# Mutating a minibinder against a Knr4/Smi1-like protein

The target is a Knr4/Smi1-like domain-containing protein from Asticcacaulis sp. AC402.

Target sequence: MDLLWAYEQAPPSGRGLAAVGALESRYRIQLPDDFRAYLLEAAPDKDWWHDQYYFVLWAPERIKSISDECGEPKPEEPLNPQIDNDRYLVFADFLDWCGYAYAICCSEGPDRGKVAMIGTRPHRLVAVSLASFFKLMTEDSMRLHSPGGDHYTDIT

Starting binder: HETKEERAARTLENVLLYFGGDKDAVDRHIESRIERAKRDPSPNPELSRRKIELIEIMLEIVRSQ

Predicted starting complex, target first:
Amino acid sequence: MDLLWAYEQAPPSGRGLAAVGALESRYRIQLPDDFRAYLLEAAPDKDWWHDQYYFVLWAPERIKSISDECGEPKPEEPLNPQIDNDRYLVFADFLDWCGYAYAICCSEGPDRGKVAMIGTRPHRLVAVSLASFFKLMTEDSMRLHSPGGDHYTDIT
Amino acid sequence: HETKEERAARTLENVLLYFGGDKDAVDRHIESRIERAKRDPSPNPELSRRKIELIEIMLEIVRSQ
Repeated sequence: MDLLWAYEQAPPSGRGLAAVGALESRYRIQLPDDFRAYLLEAAPDKDWWHDQYYFVLWAPERIKSISDECGEPKPEEPLNPQIDNDRYLVFADFLDWCGYAYAICCSEGPDRGKVAMIGTRPHRLVAVSLASFFKLMTEDSMRLHSPGGDHYTDIT
Repeated sequence: HETKEERAARTLENVLLYFGGDKDAVDRHIESRIERAKRDPSPNPELSRRKIELIEIMLEIVRSQ
């Protein structure tokens, strides 16, 4: 949780507790433990830009499901059946959503806590955990920029 | 070291692949993101300018194809 913040210190916000409560109530979910800890301890109180790589971590009140952020899929849009758009919460993006965004799985089951890349055809899993996602982000890893064929989609 | 032009081109290539090569869809998406970035800029003015510049380079590339 703290690796990224060693470079770009952002104080924890009191708004993190309110955001956890609001998200769990709004979506009738229990947040993954690491995402809850992130919101309480490390999430920025305003959208935070990684200066070198243009990733954005969202302020807690901006966080919402893929469904609420993107709306209904178009009829011809390919879907990823692993990704429940109502149960993945978008919390980050690349280049102010000009590129793509990232959402964490809040469903119970084997994908809980995994991170998907969204705004693609189809959405796809790119990281096995929030910690893995932050490591990939600080490395500017091509896994966070690849259109498909990455081994994360091949590992269930 | 990657230039702004190189990063814009790489990002656009990835976005084009995700939209199945549909340049019109990508153009509309990028324009929508530019408009949003201008309405809701980063709290850091220099980063806001740099992000818009990068996105505008992406738009120029897709329109030149």

All structures and binding effects described here are computed, not measured.

## Candidate 1: arginine 10 to glutamate, tyrosine 18 to glutamate

Predicted affinity is about the same with these two mutations in the binder's first helix. Neither version settles into a reliable position on the target, so there are no contacts to compare. The starting design remains the parent, the best design so far.

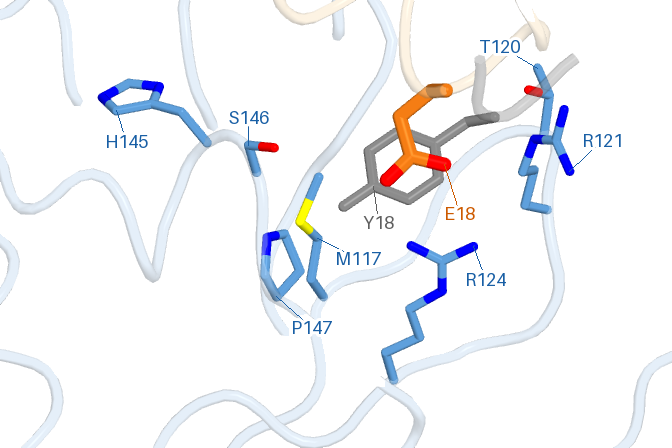
Tyrosine 18 to glutamate near target Thr120, Arg121 and His145, with the old side chain gray, the new one orange and target residues blue. In every panel, a dashed line is a polar contact in that particular model; the discussion ignores those that don't recur across predictions.

## Candidate 2: leucine 47 to isoleucine

This mutation in the binder's third helix leaves predicted affinity essentially unchanged. One hydrophobic side chain replaces its isomer, the binder's placement stays uncertain, and the parent stands.

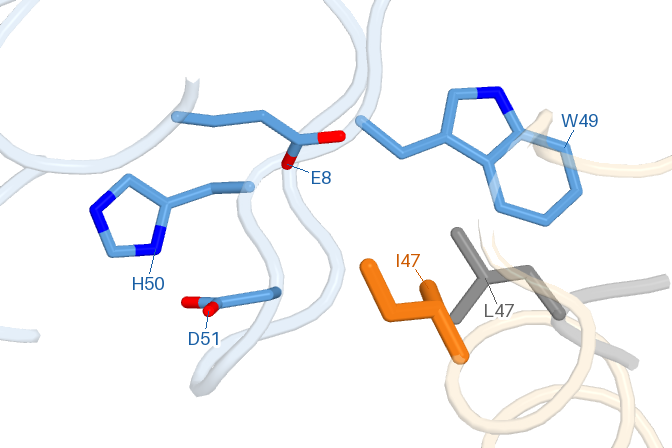
Leucine 47 to isoleucine, with target Trp49, His50 and Asp51.

## Candidate 3: leucine 54 to valine, isoleucine 55 to phenylalanine

The pair makes little difference to predicted affinity. Shrinking one hydrophobic residue of the third helix and enlarging its neighbor still yields no dependable complex, so neither is kept.

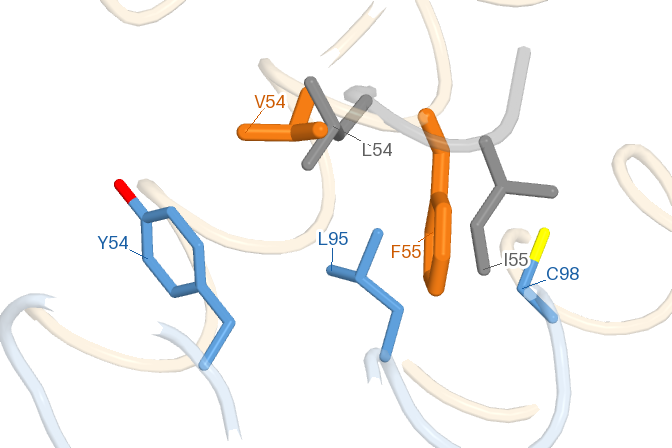
Leucine 54 to valine and isoleucine 55 to phenylalanine, with target Tyr54, Leu95 and Cys98.

## Candidate 4: valine 15 to lysine

Predicted affinity is far higher, and the binder now takes a defined position. From the first helix, Lys15 lies against target Cys98 and Gly99 and hydrogen bonds to the backbone of target Trp97 and Gly99, where a loop runs into a strand. Valine is short and its side chain cannot donate hydrogen bonds. Lysine's long chain and terminal amine can reach backbone carbonyls, which plausibly anchors the binder. This candidate becomes the parent.

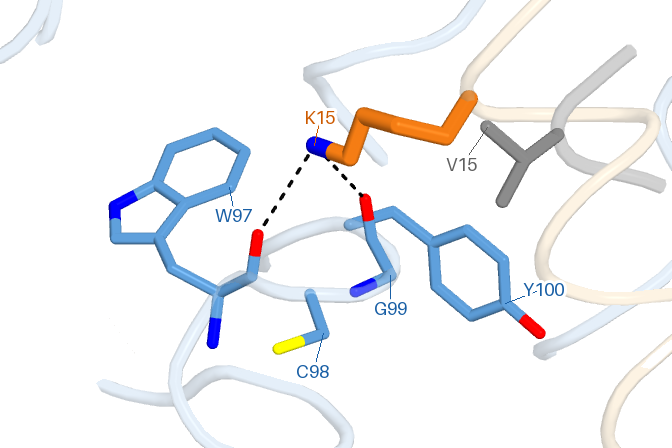
Valine 15 to lysine, with target Trp97, Cys98, Gly99 and Tyr100.

## Candidate 5: arginine 7 to tryptophan, proline 41 to tryptophan

With both tryptophans, predicted affinity is far lower. In the parent's first helix, Arg7 forms a salt bridge with target Asp140, hydrogen bonds to the backbone of target Tyr53 and touches target Phe94. Trp7 instead meets the target's Phe94, Leu95, Tyr100 and Pro147 and bonds to its His145 backbone, and the whole binder shifts.

Binder loop position 41 makes no lasting contact in either form. Trading the salt bridge for bulk may be the cost, though the mutations are not separated. Both are dropped.

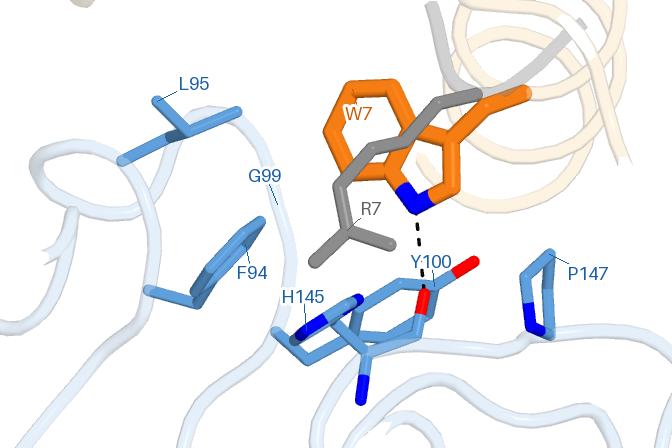
Arginine 7 to tryptophan, with the old binder laid onto the new pose, near target Phe94, Leu95, Tyr100 and Pro147.

## Candidate 6: leucine 54 to arginine

Arginine here gives lower predicted affinity. Like leucine, it rests on target Tyr54 and Leu95, but it brings a charge to a largely nonpolar patch, probably a poorer match. The salt bridge from binder Lys51 to target Asp96 also disappears. Leucine stays.

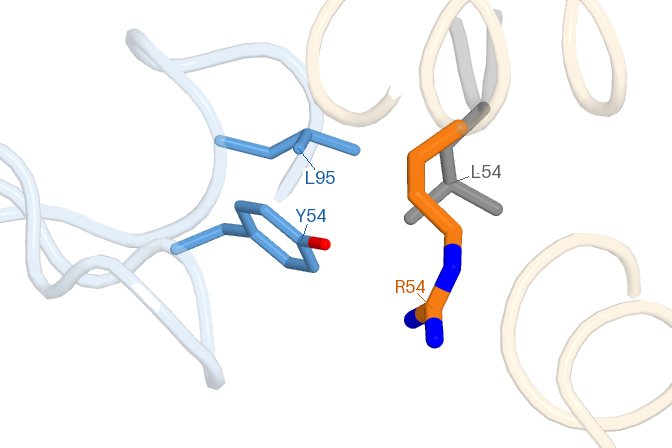
Leucine 54 to arginine, with target Tyr54 and Leu95.

## Candidate 7: leucine 47 to tyrosine

Predicted affinity holds roughly level. Binder Leu47 touches target His50, whereas tyrosine spreads across target Trp49, His50, Asp51 and Tyr54 and hydrogen bonds to the His50 backbone. A broader footprint on this loop brings no evident gain, and the parent is retained.

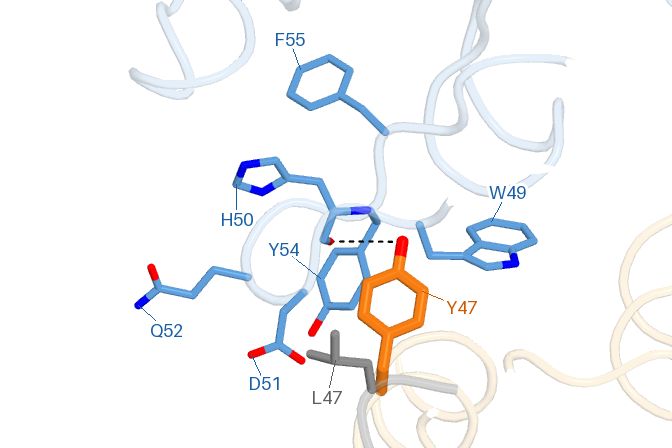
Leucine 47 to tyrosine, with target Trp49, His50, Asp51 and Tyr54.

## Candidate 8: lysine 15 to isoleucine, isoleucine 30 to methionine

Predicted affinity is much lower, and the binder no longer has a reliable placement. Gone are Lys15's bonds to the target backbone and the contact between Ile30, in the binder's second helix, and target Cys98. Isoleucine at 15 resembles the original valine, so losing the amine is the likely cause, although Met30 may contribute. Neither is kept.

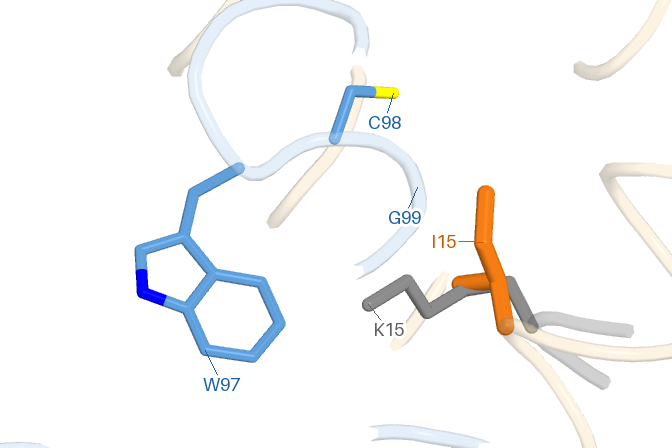
Lysine 15 to isoleucine, with target Trp97, Cys98 and Gly99.

## Candidate 9: isoleucine 30 to alanine, serine 48 to glycine

The result is a far lower predicted affinity. Binder Ile30 sits against target Cys98, which alanine only grazes, and binder Gly48 loses serine's faint contact with target His50. Binder Thr11 also leaves target Phe94. Thinner packing could be responsible, as could glycine's tendency to loosen a helix. The parent is unchanged.

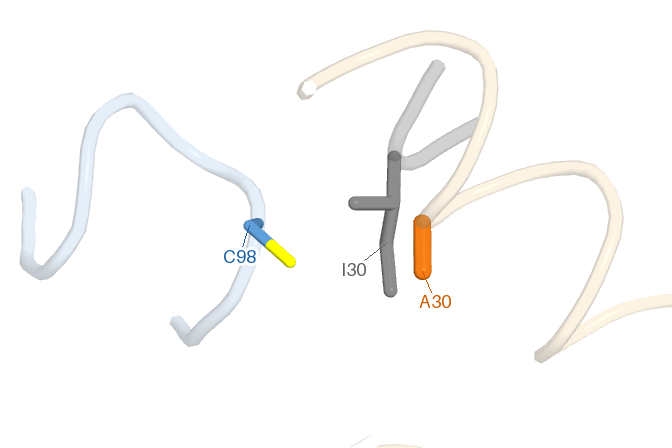
Isoleucine 30 to alanine, with target Cys98.

## Candidate 10: isoleucine 30 to leucine, leucine 54 to methionine

These conservative mutations give lower predicted affinity. Binder position 30 still meets target Cys98, position 54 still meets target Tyr54 and Leu95, and binder Arg33 gains a salt bridge to target Asp96. The contacts do not explain the decline, and the pair is discarded.

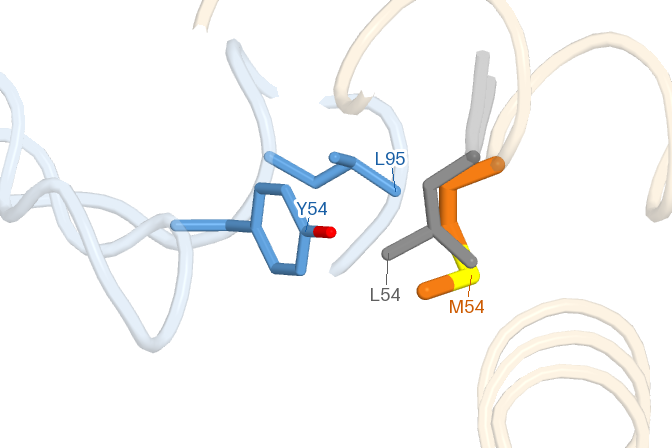
Leucine 54 to methionine, with target Tyr54 and Leu95.

## Candidate 11: arginine 36 to lysine

Predicted affinity hardly moves. Arg36, in the binder's second helix, lies near the like-charged target Arg62, while lysine makes no persistent target contact. Easing that apparent repulsion brings no benefit, so arginine remains.

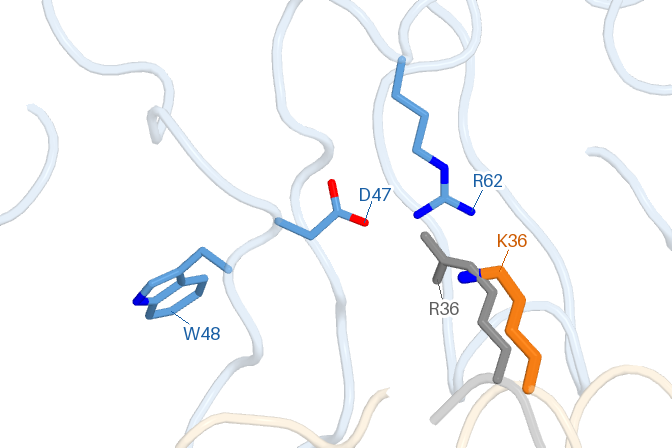
Arginine 36 to lysine, with target Asp47, Trp48 and Arg62.

## Candidate 12: arginine 50 to phenylalanine

Predicted affinity is lower with phenylalanine. Both side chains lean on target Tyr54 from the binder's third helix, so the contacts offer no clear reason. Arginine's positive charge may suit the tyrosine ring and its acidic surroundings better. The mutation is dropped.

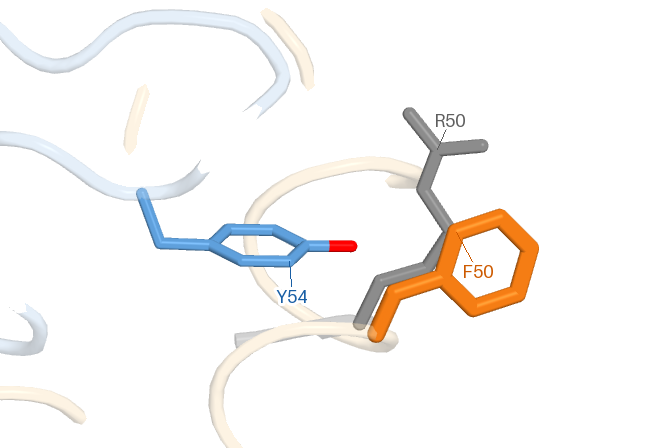
Arginine 50 to phenylalanine, with target Tyr54.

## Candidate 13: arginine 50 to isoleucine

Here too, predicted affinity is lower. Isoleucine keeps the contact with target Tyr54, though binder Lys51 loses its own contact with that ring. Since an aromatic and an aliphatic replacement both fall short, arginine's charge or polar tip probably matters. Arg50 stays.

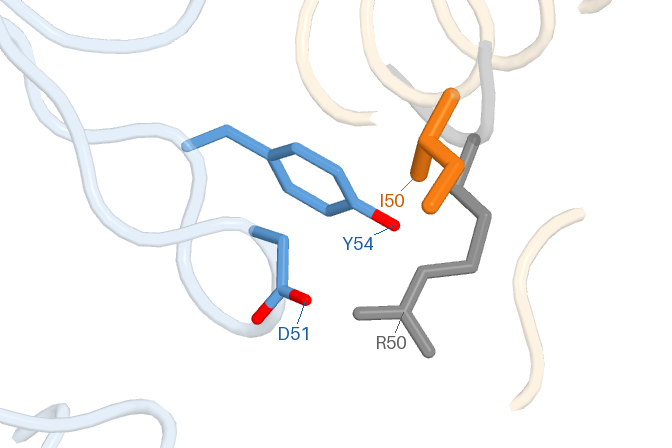
Arginine 50 to isoleucine, with target Asp51 and Tyr54.

## Candidate 14: aspartate 40 to tyrosine, lysine 51 to methionine

Together these mutations lead to lower predicted affinity. Binder Asp40, in a loop, sits near the like-charged target Asp47, and tyrosine removes that pairing but only brushes target Trp49. In the third helix, Met51 adds contacts with target Trp49 and Leu95 but cannot form lysine's salt bridge to target Asp96. That loss may outweigh the added packing. Neither mutation is kept.

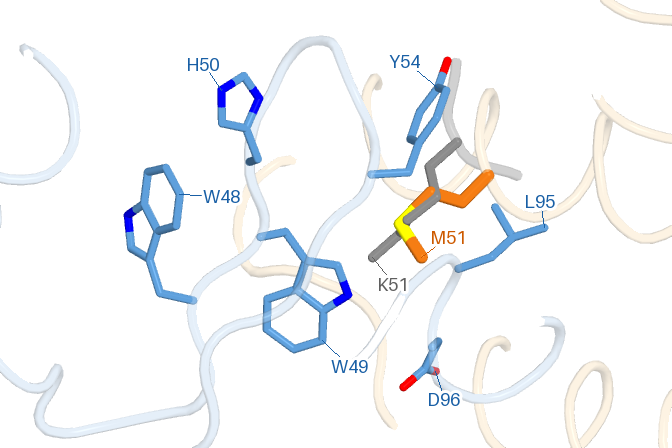
Lysine 51 to methionine, with target Trp49, Tyr54, Leu95 and Asp96.

## Candidate 15: aspartate 40 to alanine, leucine 47 to lysine

Predicted affinity is far lower for this pair. Binder Ala40 has no stable target contact, and Lys47 trades leucine's contact with target His50 for one with target Asp51. Binder Arg50 gains a salt bridge to that aspartate, so the contacts leave the large drop unexplained. Position 47 may prefer an uncharged side chain, but Ala40 could be responsible instead. The parent stands.

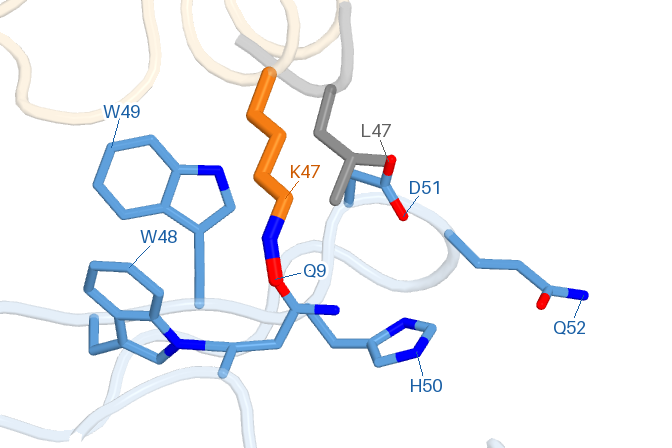
Leucine 47 to lysine, with target Trp49, His50 and Asp51.

## Candidate 16: threonine 11 to isoleucine, asparagine 14 to glycine

These first-helix mutations give a far higher predicted affinity. Binder Thr11 touches only target Phe94, whereas isoleucine nestles among target Phe94, Leu95 and Tyr100, and its backbone hydrogen bonds to Tyr100. Binder Gly14 gives up asparagine's contact with that tyrosine and bonds through its backbone to target Thr120.

Nearby, binder Arg10 gains hydrogen bonds to target His145 and Ser146, while binder Arg7 lets go of target Tyr53 and Phe94. A more hydrophobic residue at 11 and no side chain at 14 probably let the helix seat more closely, but neither can be credited alone. Both join Lys15 in the new parent.

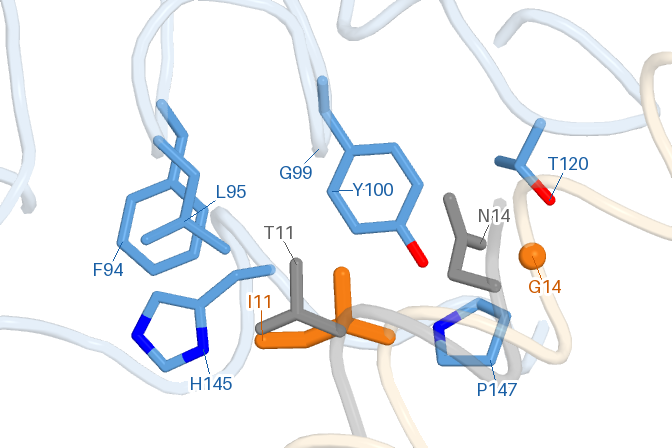
Threonine 11 to isoleucine and asparagine 14 to glycine, with target Phe94, Leu95, Tyr100 and Thr120.

## Candidate 17: isoleucine 11 to leucine, arginine 36 to methionine

Against the new parent, predicted affinity is lower. Binder Leu11 keeps target Phe94 and Tyr100 but exchanges target Leu95 for His145. In this parent, Arg36 forms a salt bridge with target Asp47 and lies on target Trp49, and methionine does neither. Either the altered fit or the lost charge could explain the decline, and both mutations are dropped.

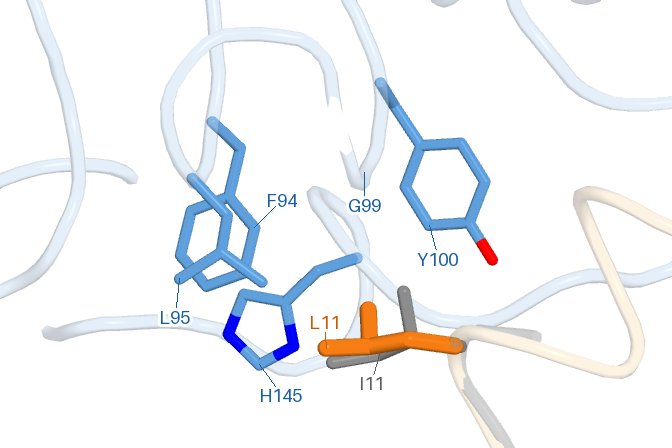
Isoleucine 11 to leucine, with target Phe94, Leu95, Tyr100 and His145.

## Candidate 18: tyrosine 18 to alanine, proline 41 to glutamate

Predicted affinity ends up far lower. The ring of binder Tyr18 covers target loop residues Leu79, Gly119, Thr120 and His123, while alanine touches only target Arg121. Binder Glu41 loses proline's contact with target Trp49. The backbone hydrogen bonds of binder Ile11 and Gly14 vanish too, suggesting that the first helix is less well seated. The parent is retained.

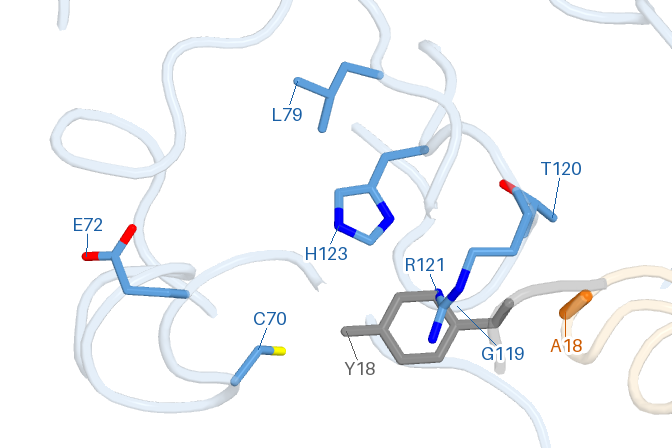
Tyrosine 18 to alanine, with target Leu79, Gly119, Thr120, Arg121 and His123.

## Candidate 19: lysine 51 to methionine, leucine 54 to phenylalanine

This combination has much lower predicted affinity. Binder Met51 again forfeits the salt bridge to target Asp96, although binder Arg33 picks one up. Binder Phe54 keeps target Leu95 but loses target Tyr54, and binder Arg36 parts from target Asp47 and Trp49. The lost charge and bulkier ring may both disturb the fit. Neither is adopted.

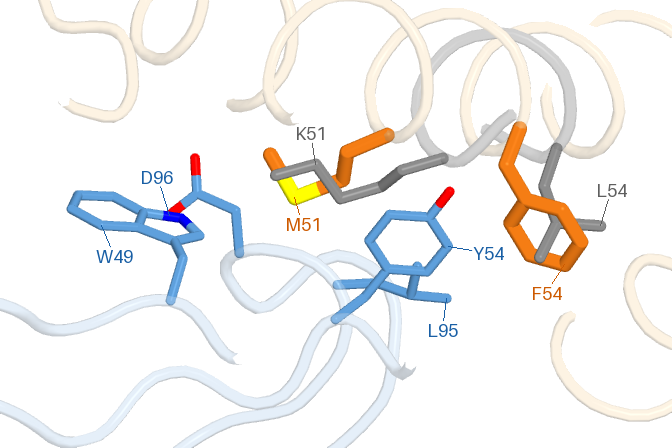
Lysine 51 to methionine and leucine 54 to phenylalanine, with target Trp49, Tyr54, Leu95 and Asp96.

## The overall design and what the target asks for

The best design is candidate 16, which carries threonine 11 to isoleucine, asparagine 14 to glycine and valine 15 to lysine. Its predicted affinity is far higher than that of the starting design, and its interface is modelled with confidence.

Final binder: HETKEERAARILEGKLLYFGGDKDAVDRHIESRIERAKRDPSPNPELSRRKIELIEIMLEIVRSQ

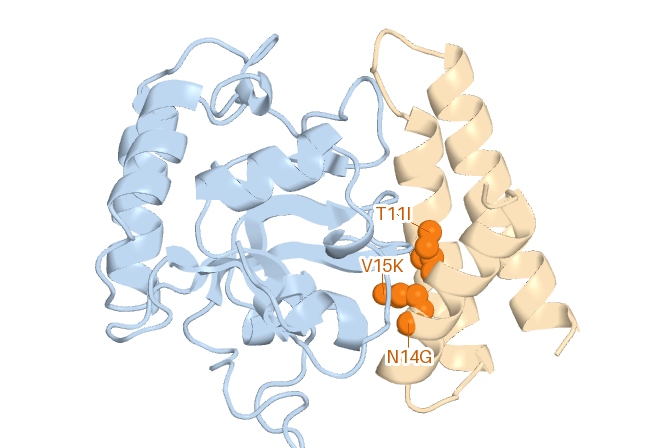
The final complex, with the target pale blue, the binder pale orange and side chains that differ from the start as orange spheres.

The predictions favor a binder whose first helix fits closely against the target stretch from Phe94 to Tyr100. The clearest preference is for lysine at binder position 15, donating a hydrogen bond to the target backbone at Gly99. Isoleucine at 11, against target Phe94, Leu95 and Tyr100, is favored together with glycine at 14 beside target Thr120. Around these, the binder uses a broad ring at 18 and arginines at 7 and 10, which reach target Asp140 and the His145 loop respectively.

On the other helices, the predictions favor keeping binder Ile30 against target Cys98 and binder Leu54 against target Tyr54 and Leu95. They also favor positive side chains at binder positions 36 and 51, facing target Asp47 and Asp96, and at 50. Apart from arginine at 50 and leucine at 54, these preferences rest on paired mutations and are less certain.

The predictions argue against short hydrophobic residues at binder position 15, nonpolar residues at 50 and arginine at 54. More tentatively, they disfavor trimming 18 or 30 to alanine and trading salt bridges for extra hydrophobic contact.